# Mutations of a minibinder against a Lactobacillaceae cysteine desulfurase

An isoleucine, set between a glycine and a lysine in a largely polar loop, distinguishes this site on a cysteine desulfurase from Lactobacillaceae. A 63-residue minibinder faces it with two helices and their connecting loop. All structures and effects on binding described here are computed predictions, not laboratory measurements.

Target sequence: MAYGQKAKLQGDTRTFELSPEIKRYSLRDVGFVESKGGKFTLERSLDPNSPYNQGFKFKMTVTSALDGFKMVTTTANGIKEVNVFKGNNAETHIEQLNYILKDLMDHNIIVEE

Starting binder: MTLEEFKKLFKKYYPEYKNNPIKNPEEYTEEMKTKDMKLVDKYGIKFQGEIWDIIDELDEEEQ

Each design is compared with its parent, the best design up to that point. Residues belong to the binder unless identified as the target's.

## The connecting loop and second helix

Design 1 carries Y28E and E62L, and predicted binding improves relative to the parent. In the loop, Y28 rests against target T75, whereas E28 forms a salt bridge with target K80, replacing the one from D36. Position 62 has no steady contact either way. The new charge pair plausibly helps, although neither mutation is tested alone. Both are carried forward.

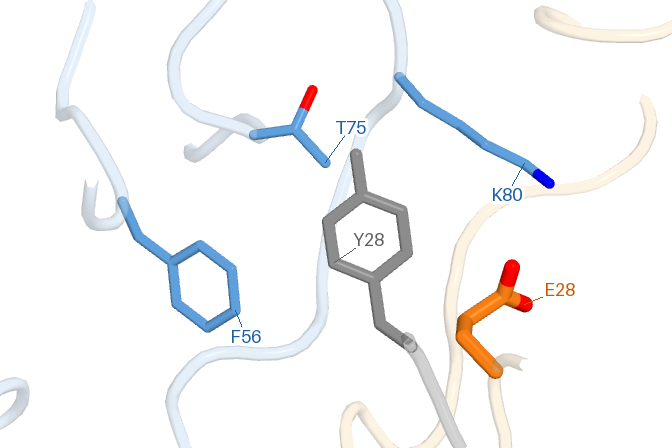
Y28E near target F56, T75 and K80, with the old side chain gray, the new one orange and target residues blue. In every panel, a dashed line is a polar contact in that particular model; some don't hold up in repeat predictions, and the text doesn't count them.

In design 2, E26P and D56A weaken predicted binding. Proline gives up the hydrogen bonds from E26 to target N88. In the second helix, alanine removes a hydrogen bond to target Y3 and salt bridges to target K39 and K70. Losing either carboxylate could account for the result.

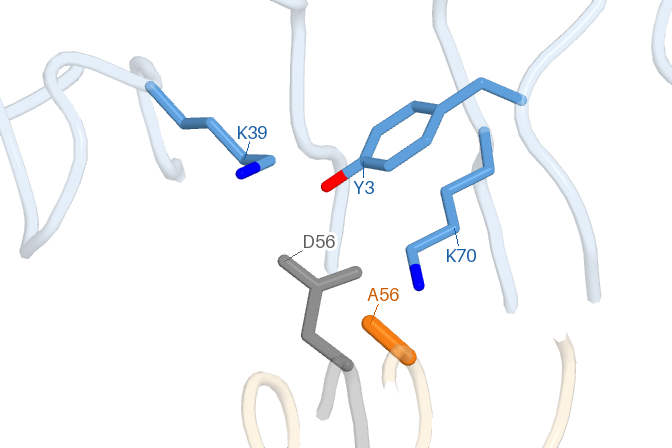
D56A beside target Y3, K39 and K70.

With W52A, design 3 moves up in predicted affinity. The tryptophan lies against target K59, T61 and V72 and hydrogen-bonds to that threonine, while alanine only grazes the lysine. The contacts do not explain the gain, though a bulky ring may be costly on this mostly polar surface. W52A is kept.

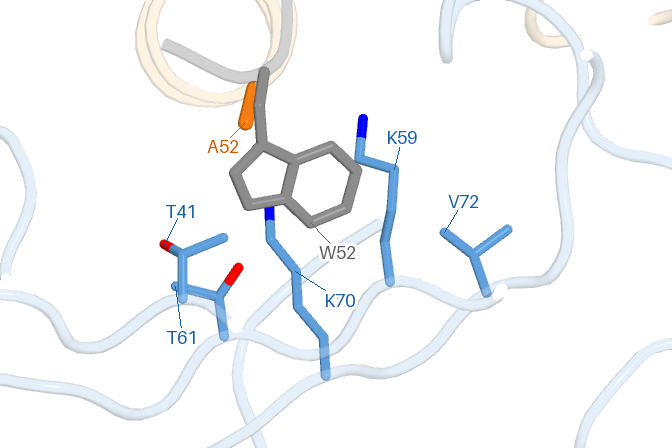
W52A opposite target T41, K59, T61, K70 and V72.

Design 4, with P25G and E26G, is predicted to bind far more loosely. P25 no longer nestles against target F56, K86 and G87, and the E26 hydrogen bonds to target N88 disappear. G25 gains a backbone hydrogen bond with target N83, but consecutive glycines probably leave the loop too flexible.

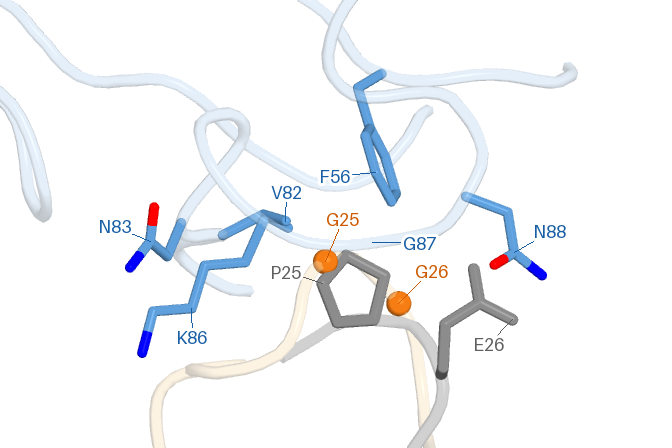
P25G and E26G among target F56, N83, K86, G87 and N88.

For N24M and E26D in design 5, the computed result is a loss relative to the parent. M24 touches target K86, as asparagine does. D26 retains the hydrogen bond to the backbone of target N88 but loses the one to its side chain, suggesting that aspartate is too short, although methionine may also contribute.

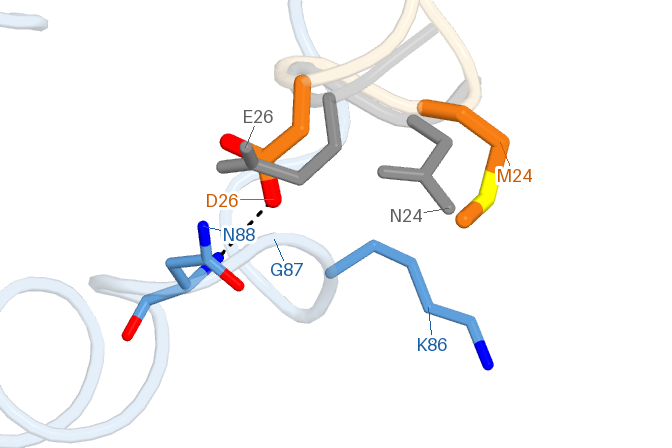
E26D and N24M beside target K86, G87 and N88.

Design 6 combines P25G and I51T, and predicted binding is weakened. Glycine only skims the patch that proline covers, and E26 loses a hydrogen bond to target N88. In the second helix, T51 retains contact with target I79 but not G78. Reduced nonpolar packing at either position may be responsible.

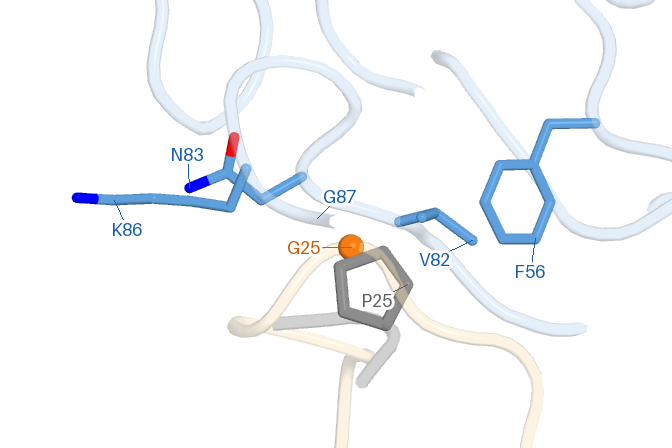
P25G near target F56, V82, N83, K86 and G87.

In design 7, I22N and Q48D greatly weaken predicted binding, leaving no reliable placement of the binder. In the parent, I22 fits against target K80 and V82 while its backbone pairs with target E81 and N83, and Q48 hydrogen-bonds to target N53 and K57. A polar residue at 22 or a shorter, charged one at 48 could disrupt these anchors.

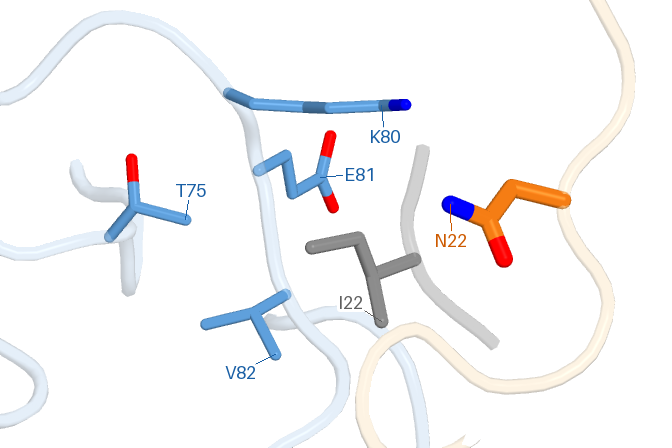
I22N laid onto the parent's pose, with target T75, K80, E81 and V82.

With A52S and D53P, predicted affinity stays about level in design 8. Serine adds a hydrogen bond to target K59, while proline loses the contact of D53 with target K36. The E57 salt bridge to that lysine and the D59 hydrogen bond to target M1 also go. These changes may cancel or simply matter little, and the parent is retained.

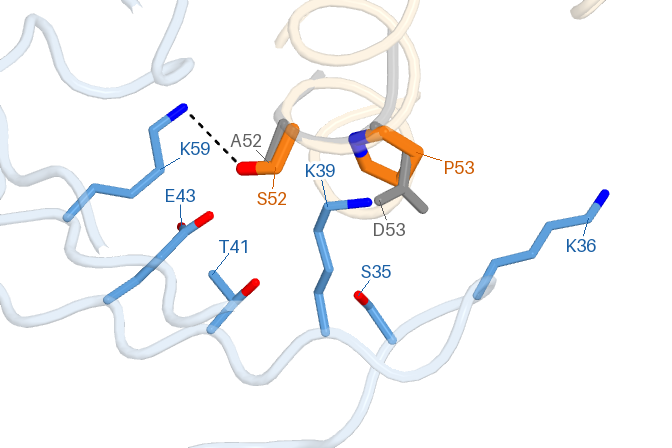
A52S and D53P facing target K36, K39, T41 and K59.

Design 9, with K23E, is expected to bind more loosely. K23 meets target N83 through a backbone hydrogen bond. Glutamate hydrogen-bonds to target Q10 and N83 and pairs with target K86, which loses its contact with N24. The added polar contacts offer no clear explanation for the decline.

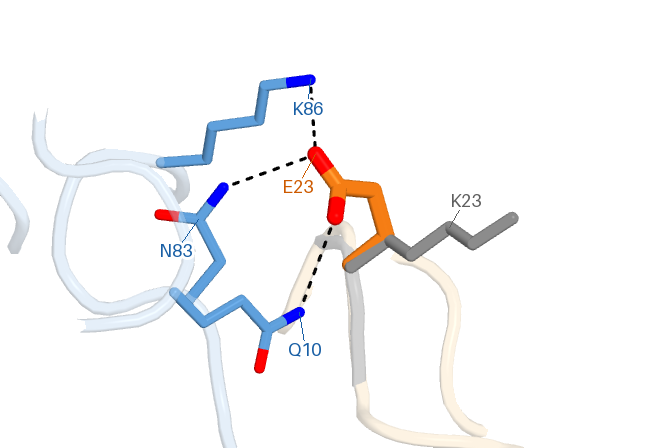
K23E beside target Q10, N83 and K86.

For I51T and D53Q in design 10, the outcome is a loss in predicted binding. Q53 still touches target K36, while T51 again loses target G78. Both designs containing I51T fall behind, which suggests a preference for the larger nonpolar side chain, though neither isolates it.

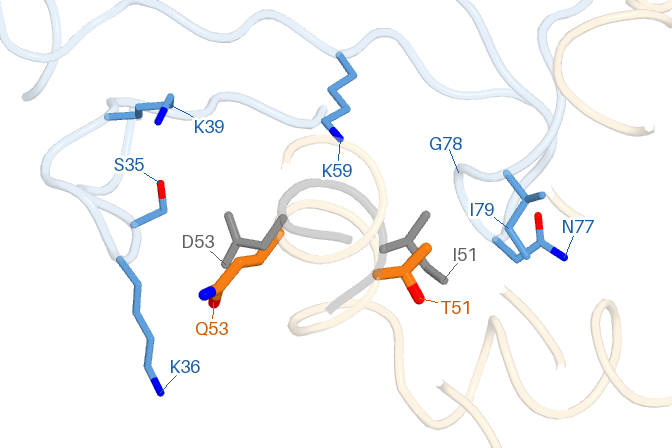
I51T and D53Q near target K36, K39, N77, G78 and I79.

## The first helix and outlying positions

Design 11 carries F10Y and Y17F, and predicted binding is much weaker than the parent's. Both rings still meet target I79, and ring 17 still meets target K80. In the second helix, however, I45, I51 and E57 lose contacts with target N77, I79 and K36, respectively. Moving a hydroxyl between the rings may disturb how the helices fit together.

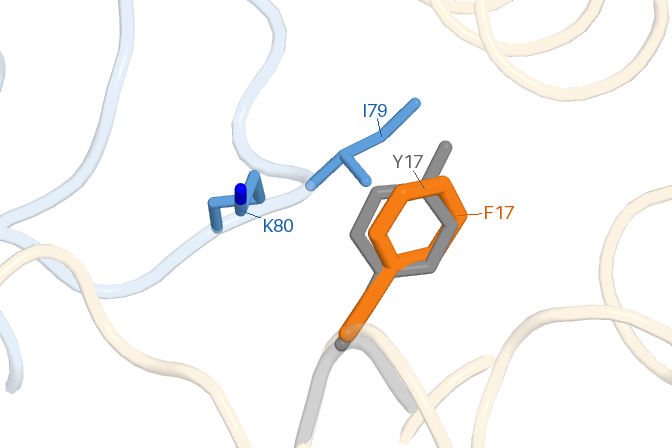
Y17F beside target I79 and K80.

In design 12, K38L leaves predicted binding essentially as it is. Neither lysine nor leucine makes steady contact from this second-helix position, consistent with a side chain outside the interface. The mutation is not kept.

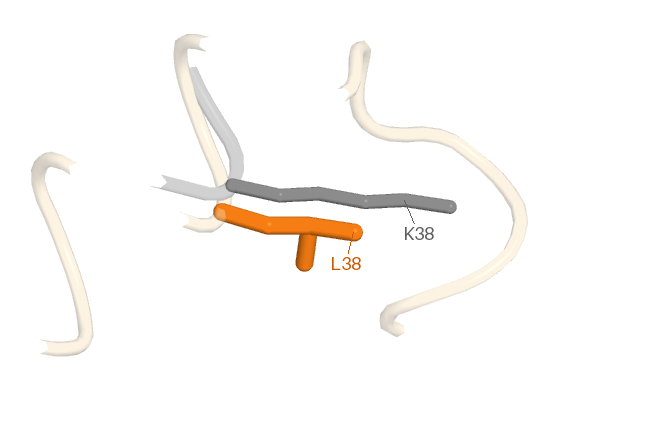
K38L, with no target residue close enough to draw.

With F10L, design 13 is roughly flat in predicted affinity. Leucine preserves the contact with target I79, so an aromatic ring appears unnecessary here. Hydrogen bonds from D41 to target N77 and from D59 to target M1 vanish at little apparent cost. The parent is retained.

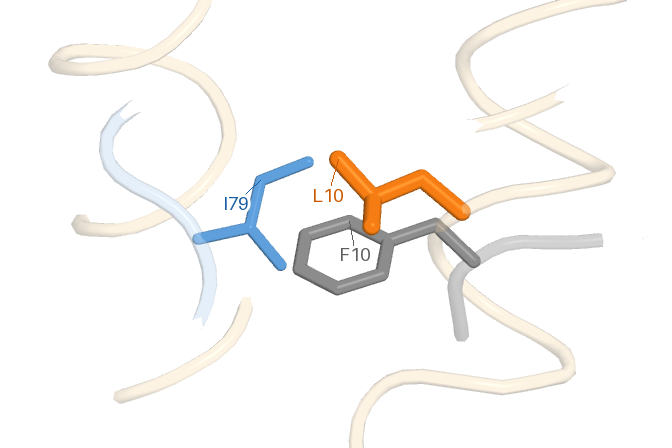
F10L against target I79.

Design 14, with M32G and L62E, is predicted to bind more tightly. Neither position contacts the target steadily, before or after, so the contacts do not explain the gain. Glycine might ease a turn in the loop, and the restored glutamate might suit an exposed helix end. Both mutations are carried forward.

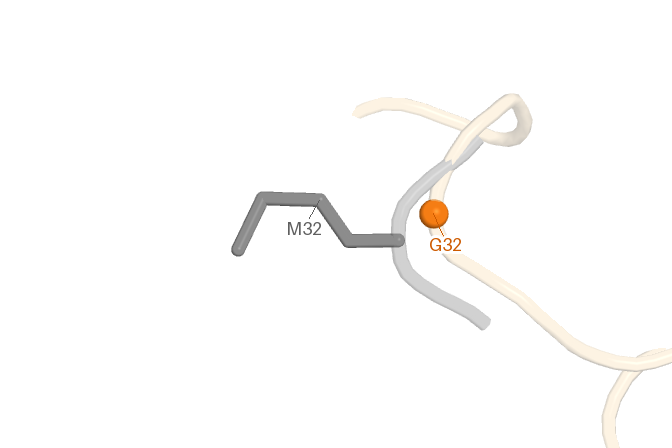
M32G, with no target residue near enough to show.

For F6R in design 15, the result is a large loss in predicted binding. F6 only brushes target I79, yet the arginine variant has no dependable bound arrangement. The phenylalanine may support the binder's own hydrophobic core, where a charge would be poorly accommodated.

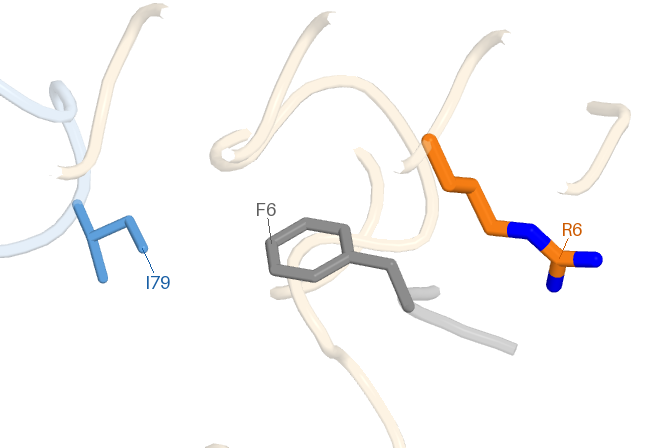
F6R laid onto the parent's pose, near target I79.

## The loop along target residues 80 to 88

Design 16 introduces K23E into the current parent, and predicted binding is weakened. Here K23 makes only glancing contact with target Q10, N83 and K86, while glutamate hydrogen-bonds to the first two and forms a salt bridge with the third. As in design 9, these bonds may not repay the cost of removing water from charged groups.

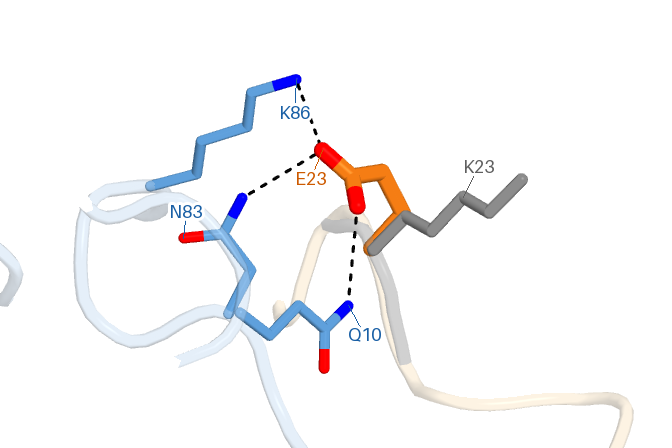
K23E among target Q10, N83 and K86.

In design 17, I22Q sharply weakens predicted binding. Glutamine keeps the contacts with target K80 and V82 and the backbone pairing with target E81 and N83, although E26 loses a hydrogen bond to target N88. With so much preserved, the likely difference is that branched, nonpolar isoleucine tolerates burial better than an amide. Design 7 fits this reading.

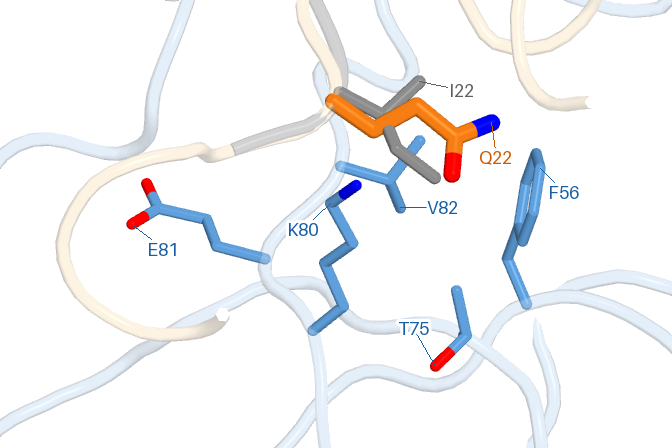
I22Q near target F56, T75, K80, E81 and V82.

With E26L, predicted affinity goes down in design 18. Leucine still lies against target G87 and N88 but cannot reproduce glutamate's hydrogen bonds. This single mutation suggests that the carboxylate matters, in agreement with the proline, glycine and aspartate variants.

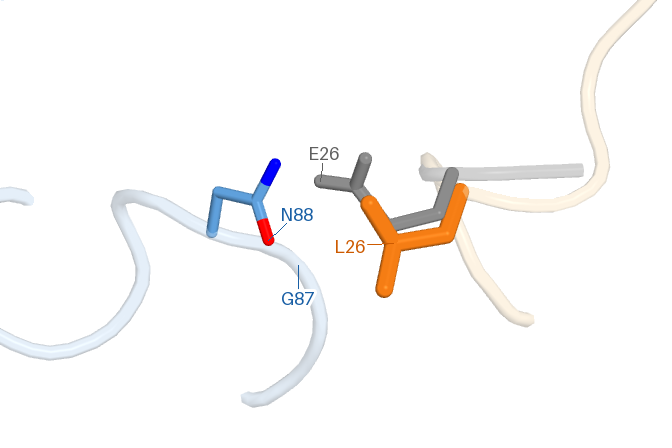
E26L beside target G87 and N88.

Design 19, with P25Y and D59M, is expected to bind far more loosely, and its placement is uncertain. In the parent, P25 sits against target F56 and K86, and D59 hydrogen-bonds to the backbone of target M1. Designs 8 and 13 tolerate losing that bond, so crowding by tyrosine is plausible, but the mutations are not separated.

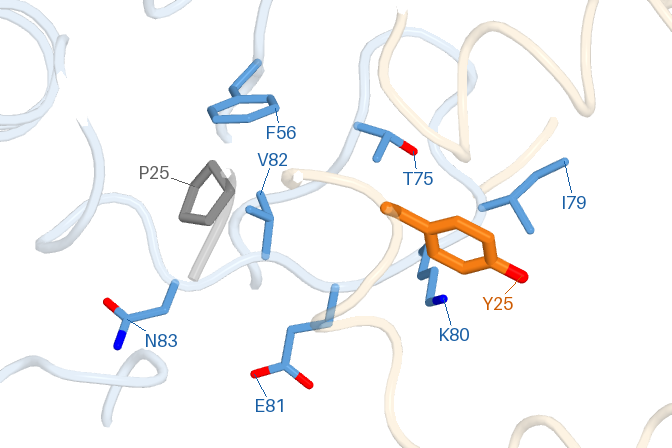
P25Y laid onto the parent's pose, near target F56, T75, V82 and N83.

## What the target wants from a binder

The best design overall is design 14, which differs from the start by Y28E, M32G and W52A. It is predicted to bind far better than the starting binder, and its interface is modelled with confidence.

Final binder: MTLEEFKKLFKKYYPEYKNNPIKNPEEETEEGKTKDMKLVDKYGIKFQGEIADIIDELDEEEQ

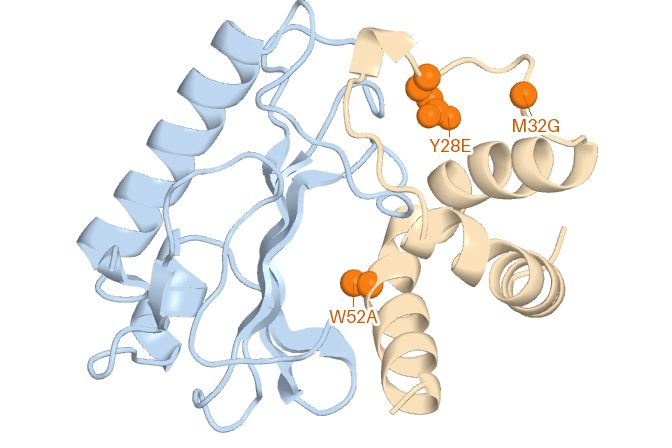
The final complex, with the target pale blue, the binder pale orange and side chains that differ from the start as orange spheres.

The predictions favor a loop that pairs its backbone with target E81 and N83, with nonpolar isoleucine at 22, compact proline at 25 and a glutamate at 26 long enough to bond fully with target N88. An acid at 28 complements target K80. Around target I79, they favor hydrophobic packing from Y17, I51 and either phenylalanine or leucine at 10, with F6 retained nearby. The second helix does best with a small residue at 52, and in the final model it offers Q48 to target N53 and D56 to target Y3 and K70, although neither is tested alone.

The predictions disfavor amides at 22, glutamate at 23, arginine at 6, replacements of P25 or E26, and the combined exchange of rings at 10 and 17. Extra contacts alone are a poor guide: K23E adds them and lowers predicted affinity, whereas W52A removes them and raises it.